Interviewer: The target is a cation transporter dimerization domain-containing protein from an uncultured Pseudoalteromonas species, and the binder is an 88-residue minibinder. What chemical problem does this site pose?

Designer: It mixes two surfaces. The target's I17, M20, P22, M66, C70 and F71 offer greasy contact, but acids sit among them: E9, D16, E62 and D69, with D23 nearby. R55 and K65 add positive charge. A binder has to cover the greasy part without leaving charges badly matched. The structures and the binding outcomes we discuss are all computed, and nothing here has been measured at the bench.

Interviewer: Here are the two starting sequences.

Target: LMDKELPDEEKQSIFDIAKMHPDVHGVHGIRTRQGGKIKFIQMHLELDDDLSLIRAHNVADEVEKMIVDCFESEVDILIHLDPLSVVVKH
Starting binder: MSRRRIRRFLRFMREFIRNYNRLLYKYELGSETAKREFRDYLEYMKEKAEEILEELNEEDDDSPESRRLRMLVKAFIRFLDYLLDKID

Here is the predicted structure of the unmutated complex.
Amino acid sequence: LMDKELPDEEKQSIFDIAKMHPDVHGVHGIRTRQGGKIKFIQMHLELDDDLSLIRAHNVADEVEKMIVDCFESEVDILIHLDPLSVVVKH
Amino acid sequence: MSRRRIRRFLRFMREFIRNYNRLLYKYELGSETAKREFRDYLEYMKEKAEEILEELNEEDDDSPESRRLRMLVKAFIRFLDYLLDKID
């Protein structure tokens, strides 16, 4: 079976939930697929350059909990952390 | 309708974020007064969010927009529960 993207409304909800976190400045690169019973979610969180490594880790854990607990199915989430200076370089 | 309710919830979230940043800063300084103030605020915000969720559930609206808003409110409540567990 070919994996498919999650419905657009679920992808929008994932974005909104992650962006809701007070320490998340932005969210990009959301990629999703449904592989059988498991939802696979990948995203980038844009965080302040000044956050400690420990705090940045905790932010990722908090976002993961917020998303996973909203879905009844099993979720496998991969969160990349991007400092703002990396995001705004063009 | 659902667009208005989403905008109302987003205003509620903006107020939360402003107060959260101030109270978290004070909490990290470590006083018992700051800890109590932060816990009280988080509990107050959880109560308001639960009221919003109850109102949404009573409407029996199964539209995509209503389901999305309920999901957002539930996620917020879970975030607050997580924070409350961390600060005892």

Designer: In the starting model, two binder helices make the contact. From helix 1, M13 touches the target's M20, while I17 and Y20 meet P22. From helix 3, R67, R68 and K86 pair with the acids E9, D16 and E62. M71, L72, A75, F76 and F79 cover the greasy centre, R78 lies against D69, and Y82 rests on E62 and K65. That is the first working design.

Interviewer: Take the mutant R68Q + L72R + A75G, all on helix 3. How does it do?

Designer: Its predicted affinity decreases, so the working design stays. R68 had paired with the target's D16, L72 had covered D16, I17 and M20, and A75 had touched I17. The model gives no trustworthy placement for the mutant, so its new contacts can't be read. One likely factor is that R72 puts a charge where a greasy side chain met I17 and M20.

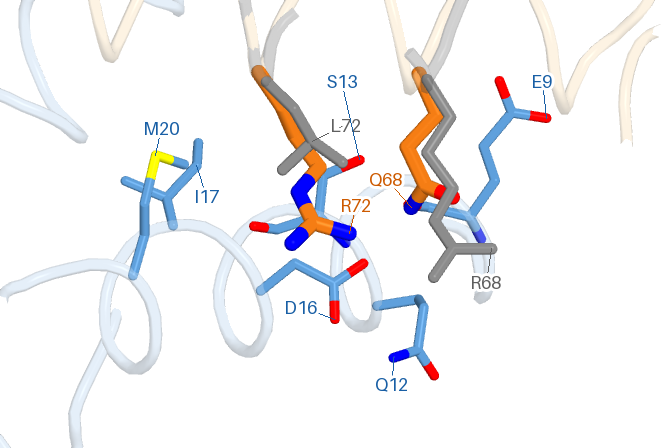
Binder mutations R68Q and L72R near target residues E9, D16, I17 and M20, laid onto the earlier pose, with old side chains gray, new ones orange and the target blue. The close-ups each come from a single predicted structure, whose polar contacts are dashed; the text follows the consensus of the predictions, so the two can differ.

Interviewer: And M71A + L72D + Y82A?

Designer: Predicted affinity falls, and the mutant is dropped. M71 had touched the target's I17 and C70, L72 the D16, I17 and M20 group, and Y82 E62 and K65. No reliable pose replaces those contacts. D72 probably suffers from sitting near the target's acidic D16, though the three mutations can't be separated.

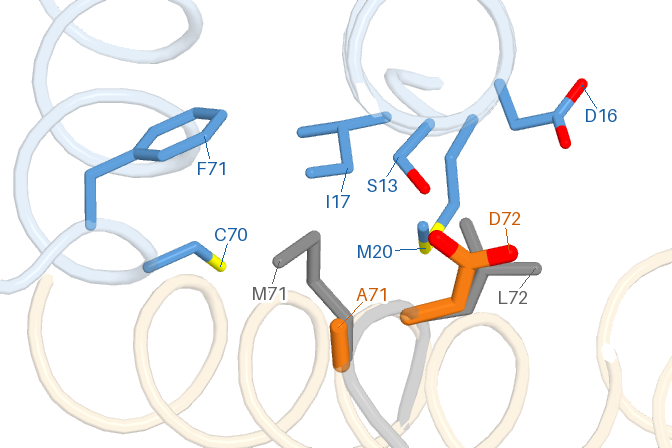
Binder mutations M71A and L72D near target residues D16, I17, M20 and C70, laid onto the earlier pose.

Interviewer: Next is R67Y + K86M, at two helix 3 positions that both hold positive charges.

Designer: Predicted affinity is essentially unchanged, so the working design is kept. R67 loses its salt bridge to the target's E9, but Y67 touches E10 and hydrogen-bonds to it. M86 has no steady contact in place of K86's salt bridge to E62. Elsewhere P64 gains contact with E9, while Y20 loses its hydrogen bond to R55 and Y82 its contact with K65. Gains and losses may roughly cancel.

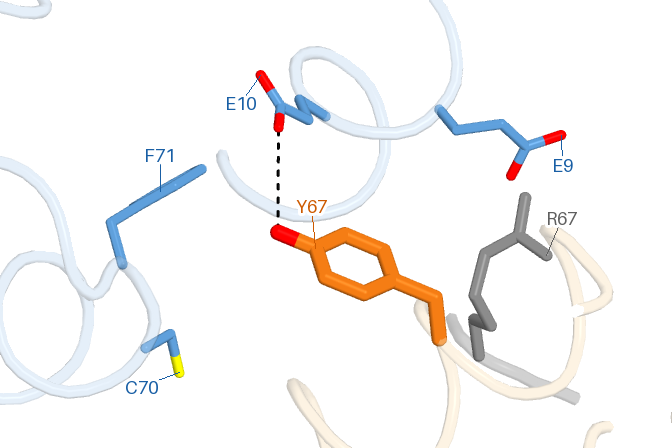
Binder mutation R67Y near target residues E9 and E10.

Interviewer: What about M71I + A75V + Y82Q?

Designer: The predicted affinity of this mutant decreases, and it isn't carried forward. M71 and A75 had both met the target's I17, with M71 also on C70, and Y82 had covered E62 and K65. The mutant's pose is too uncertain to interpret. V75 is bulkier than alanine, which may crowd a close contact, but that is only an inference.

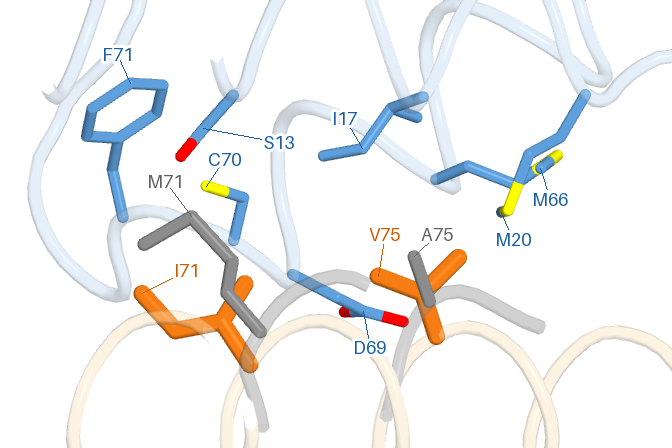
Binder mutations M71I and A75V near target residues I17, M66 and C70.

Interviewer: R67G + R68E + M71I changes three neighbours on helix 3. The result?

Designer: Predicted affinity falls, leaving the working design in place. The two arginines had paired with the target's E9 and D16, and M71 had covered I17 and C70. No dependable new contacts are modelled. G67 has no charge to offer E9, and E68 would bring a negative charge towards D16, so lost charge pairing is a plausible cause.

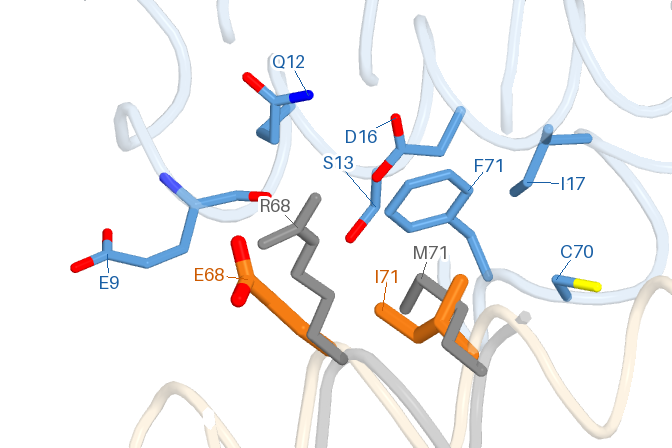
Binder mutations R68E and M71I near target residues E9, D16, I17 and C70.

Interviewer: How does P64A + R68F + R78H compare?

Designer: It does worse: predicted affinity decreases and the mutant is set aside. P64 had only grazed the target's E9, R68 had paired with D16, and R78 had lain against D69. What replaces them is unclear, because the predicted pose is unreliable. F68 can't make the salt bridge to D16, which may be part of the loss.

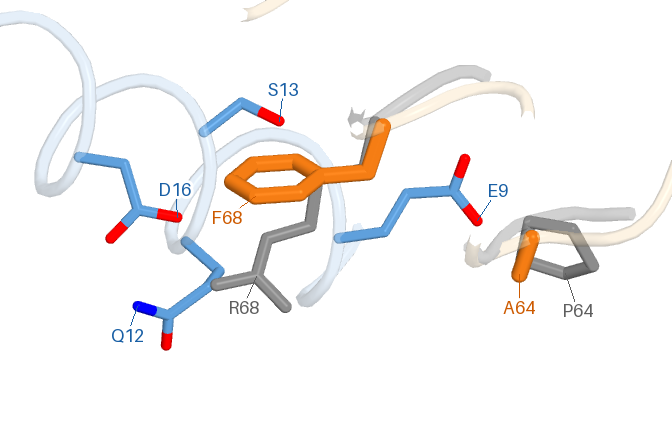
Binder mutations P64A and R68F near target residues E9, S13 and D16, laid onto the earlier pose.

Interviewer: F16Y + L72R pairs a helix 1 mutation with one on helix 3.

Designer: There is a fall in predicted affinity, so nothing changes in the working design. F16 had made only slight contact with the target's P22, whereas L72 had covered D16, I17 and M20. The model doesn't settle on a pose for the mutant. Placing charged R72 against I17 and M20 is the likelier problem, but the pair doesn't prove it.

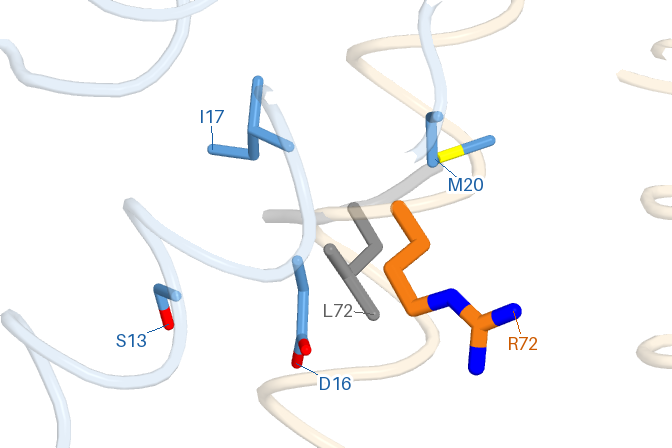
Binder mutation L72R near target residues D16, I17 and M20.

Interviewer: M13F + A75W + F79V shuffles greasy side chains. What happens?

Designer: Predicted affinity decreases, and the mutant goes no further. M13 had touched the target's M20, A75 had met I17, and F79 had spanned H21, P22, E62 and M66. The mutant's own contacts can't be trusted. Size is the probable issue: W75 is far larger than alanine, and V79 is much smaller than phenylalanine.

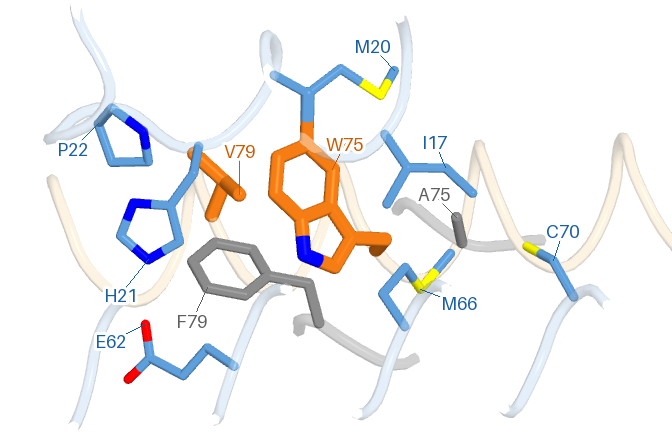
Binder mutations A75W and F79V near target residues I17, H21, P22 and M66.

Interviewer: Now I17L + Y20F + R68K, where each change is fairly conservative.

Designer: Even so, predicted affinity falls, and the working design stands. I17 and Y20 had both met the target's P22, Y20 also hydrogen-bonding to R55, and R68 had paired with D16. F20 can't make that side-chain hydrogen bond, which might contribute. K68 keeps the positive charge, however, and without a confident pose the contacts leave the result largely unexplained.

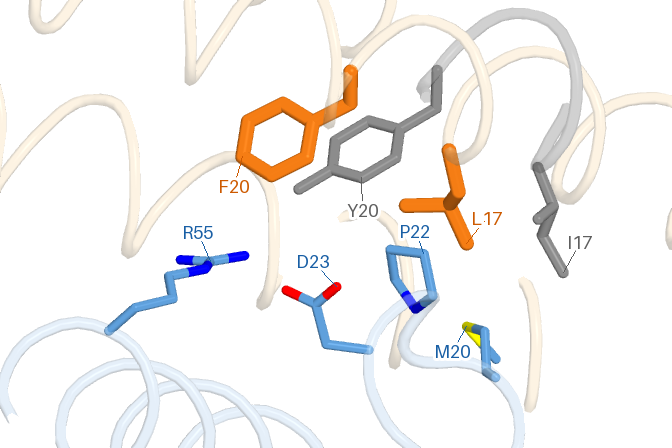
Binder mutations I17L and Y20F near target residues M20, P22 and R55.

Interviewer: M13A + A75W?

Designer: Predicted affinity drops again, so the mutant is not kept. M13 had touched the target's M20 and A75 had met I17. No firm pose shows what A13 and W75 do instead. Tryptophan's bulk at 75 may be hard to fit, while A13 would give up greasy surface near M20. The pair can't say which matters more.

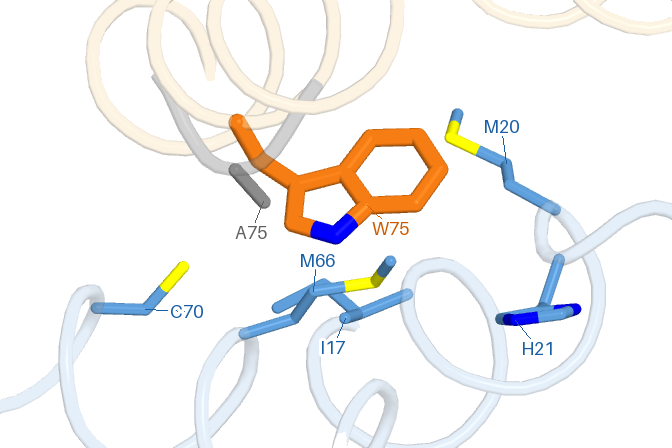
Binder mutation A75W near target residues I17, M20 and M66.

Interviewer: And M13L + A75E, at the same two positions?

Designer: The predicted affinity is lower here too, and the working design remains. The starting contacts are the same, M13 with the target's M20 and A75 with I17, and the replacement contacts are again unreadable. E75 would place a charge beside greasy I17, a likely mismatch. L13 stays greasy, so its share is harder to judge.

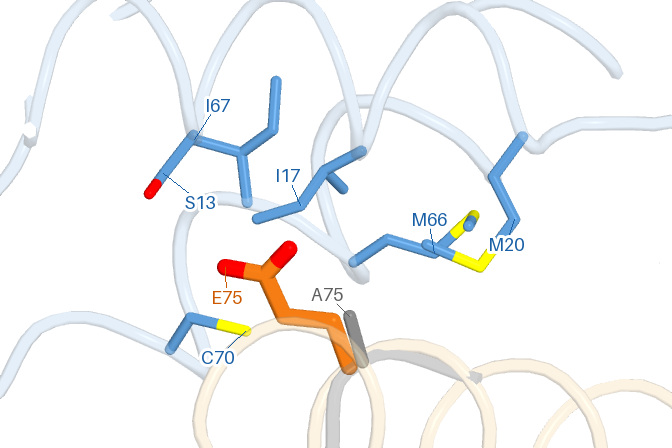
Binder mutation A75E near target residues I17, M20 and M66, laid onto the earlier pose.

Interviewer: What does L24E + F76M + L83K do?

Designer: Predicted affinity increases, and this mutant becomes the working design. L24 on helix 1 had only brushed the target's R55, and E24 now forms a salt bridge with it. On helix 3, L83 had no steady contact, while K83 pairs with E62. M76 touches M20 more lightly than F76 did, and Y20 loses its hydrogen bond to R55. The two new charge pairs probably help, but the mutations were tried together.

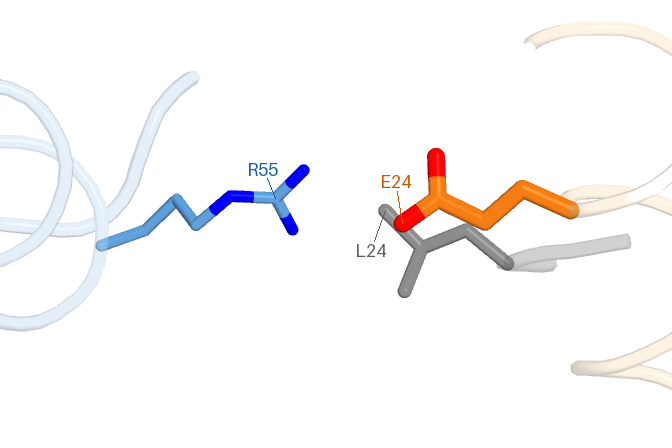
Binder mutation L24E near target residue R55.

Interviewer: Y82M is a single mutation on helix 3.

Designer: Predicted affinity rises by a large margin, and M82 enters the working design. Y82 had covered the target's E62 and K65. M82 keeps both and adds M66. A flexible, greasy side chain plausibly suits M66 better than tyrosine does, although one extra contact hardly accounts for so large a gain.

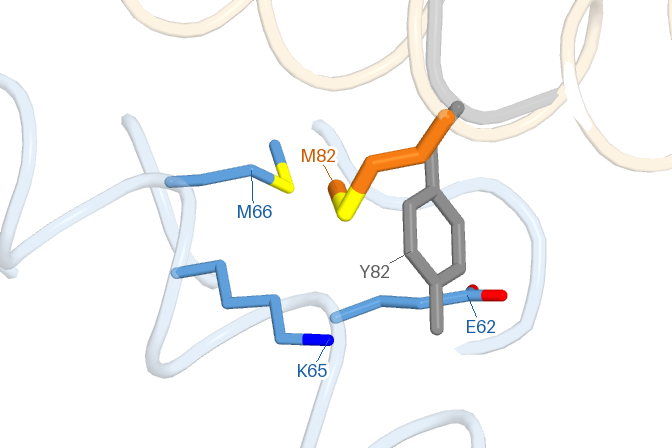
Binder mutation Y82M near target residues E62, K65 and M66.

Interviewer: I17N + R68N puts an asparagine on each helix.

Designer: Predicted affinity increases, so both are carried forward. I17 had touched the target's M20 and P22, and N17 has no steady contact. R68 had paired with D16 and lain on Q12, and N68 hydrogen-bonds to S13 instead. Around them, F16 gains P22, L72 gains I17 and M76 gains M20, while M82 loses M66. The shorter, polar N68 may let its neighbours settle closer, but the pair hides each mutation's share.

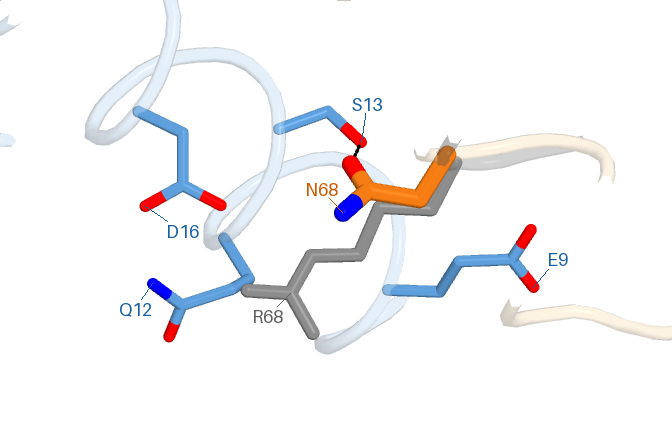
Binder mutation R68N near target residues Q12, S13 and D16.

Interviewer: Then R67T + M76V, both on helix 3.

Designer: Predicted affinity falls sharply, and the working design is retained. R67 had a salt bridge to the target's E9, and T67 has no steady contact. V76 still touches M20, as M76 did. Losing the charge pair may hurt, yet R67Y + K86M also lost it at no clear cost, so the contacts don't explain the size of this drop.

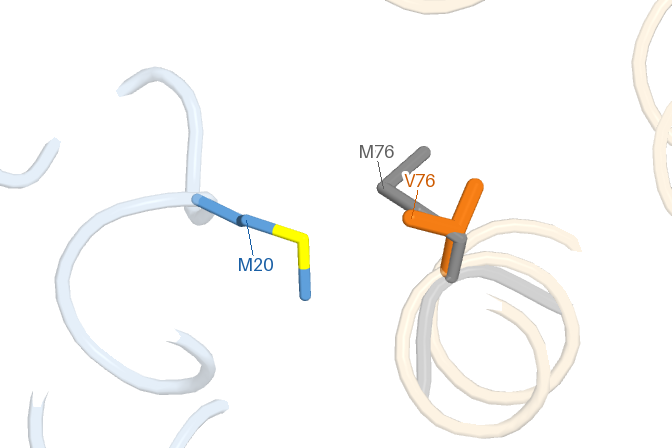
Binder mutation M76V near target residue M20.

Interviewer: Y20F + N21H + R78S?

Designer: Predicted affinity rises, and the mutant becomes the working design. F20 keeps Y20's contact with the target's P22. N21 had barely reached P22, whereas H21 covers it and hydrogen-bonds to D23. R78 had a salt bridge to D69 and contacts with K65 and M66, and S78 keeps only D69, through a hydrogen bond. E24 now sits near like-charged D23. H21's added contacts are a reasonable source of the gain, though not an isolated one.

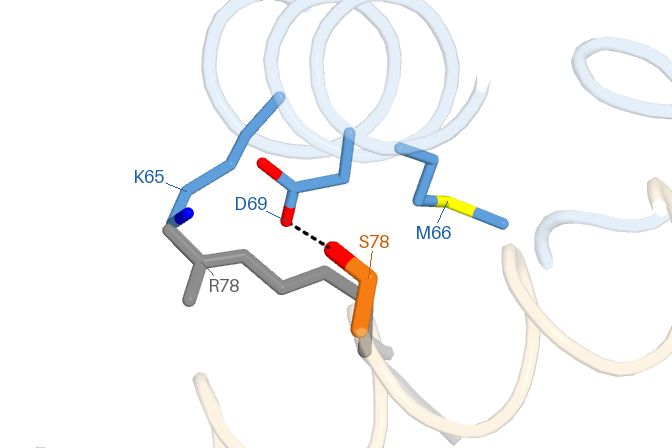
Binder mutation R78S near target residues K65, M66 and D69.

Interviewer: How about E24Q + M82W + S78G?

Designer: This one loses predicted affinity, so the working design holds. Q24 only grazes the target's R55, where E24 had a salt bridge, though it also removes the like charge near D23. G78 loses the hydrogen bond to D69. W82 keeps E62 and K65 and adds D61, and F79 gains E62, but K86 loses its salt bridge there. Weaker polar pairing is the likeliest common thread.

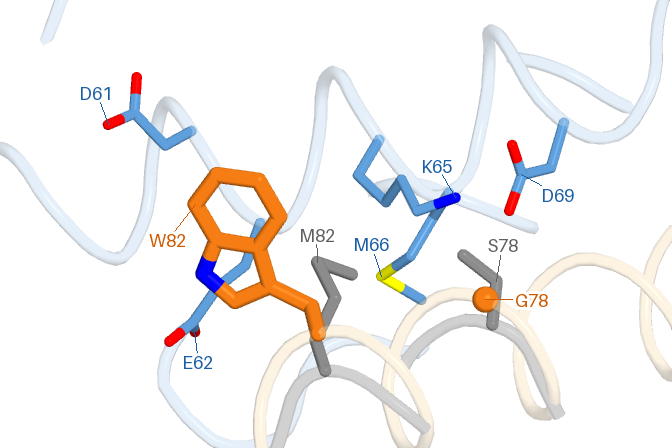
Binder mutations M82W and S78G near target residues D61, E62, K65 and D69.

Interviewer: E28S stands alone, on helix 1.

Designer: Predicted affinity barely moves, and E28 is kept. E28 had a salt bridge to the target's R55, and S28 has no steady contact. E24 also pairs with R55, so the second acid may be largely redundant.

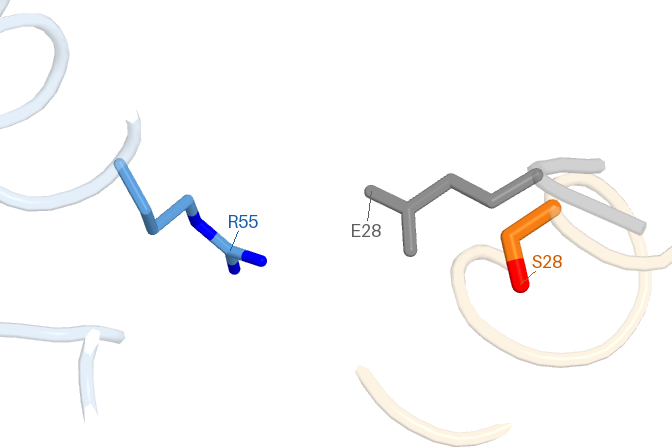
Binder mutation E28S near target residue R55.

Interviewer: And E24R + E28D + A75L?

Designer: Predicted affinity decreases steeply, and the mutant is rejected. R24 pairs with the target's D23 but sits close to like-charged R55. D28 keeps its salt bridge to R55, and L75 keeps A75's contacts with I17 and M66. Elsewhere M71 swaps F71 for I17, and the hydrogen bonds from H21 to D23 and S78 to D69 disappear. Repulsion between R24 and R55 is a plausible factor, but not a proven one.

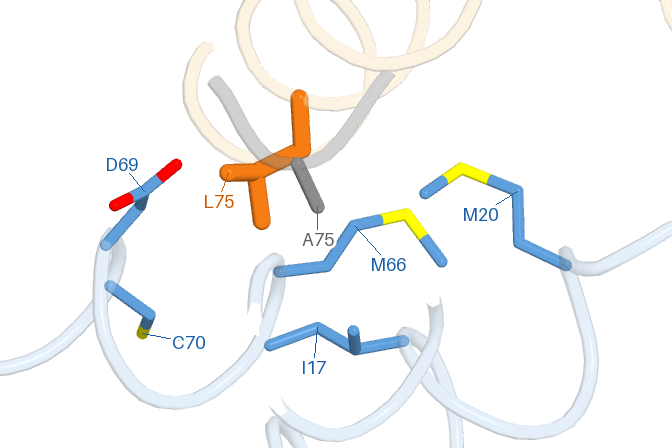
Binder mutation A75L near target residues I17, M20 and M66.

Interviewer: Which design is the overall best?

Designer: The working design that came from Y20F + N21H + R78S. Against the start it carries I17N, Y20F, N21H, L24E, R68N, F76M, R78S, Y82M and L83K, and its predicted affinity is far higher.

Final binder: MSRRRIRRFLRFMREFNRNFHRLEYKYELGSETAKREFRDYLEYMKEKAEEILEELNEEDDDSPESRNLRMLVKAMISFLDMKLDKID

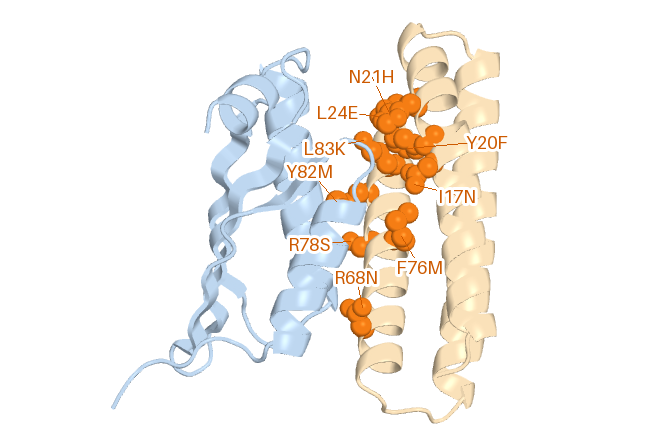
The whole final complex, with the target pale blue, the binder pale orange and the side chains that differ from the start shown as orange spheres.

Interviewer: So what does this target want from a binder?

Designer: The predictions favor a greasy core with polar groups matched around it. In the core, the binder's L72 covers the target's I17 and M20. Arginine or aspartate there always came with a loss, though never alone. Position 75 favors small alanine: glycine, valine, leucine, tryptophan and glutamate all appeared in losing mutants, again always in company. M13, M71 and F79 are also best left greasy, on similarly shared evidence.

Position 82 gives the clearest lesson, because Y82M was tried alone and helped greatly. Alanine, glutamine and tryptophan there appeared only in losing combinations.

Around the core, charge and polarity should match the target. An acid at 24 suits R55, K83 and K86 can pair with E62, and H21 can reach D23. At 68, asparagine near S13 and D16 belongs to a winning pair, while glutamate, phenylalanine, glutamine and lysine sit in losing mutants. Serine at 78 keeps a link to D69 that glycine loses.

Some contacts look less essential. E28 can become serine with little predicted change, and R67's pairing with E9 gives mixed signals. What to avoid is charge against I17 and M20, bulk at 75, and like charges facing each other, such as arginine at 24 beside R55. Most of these mutations were tested in groups, so they are leanings to test one at a time.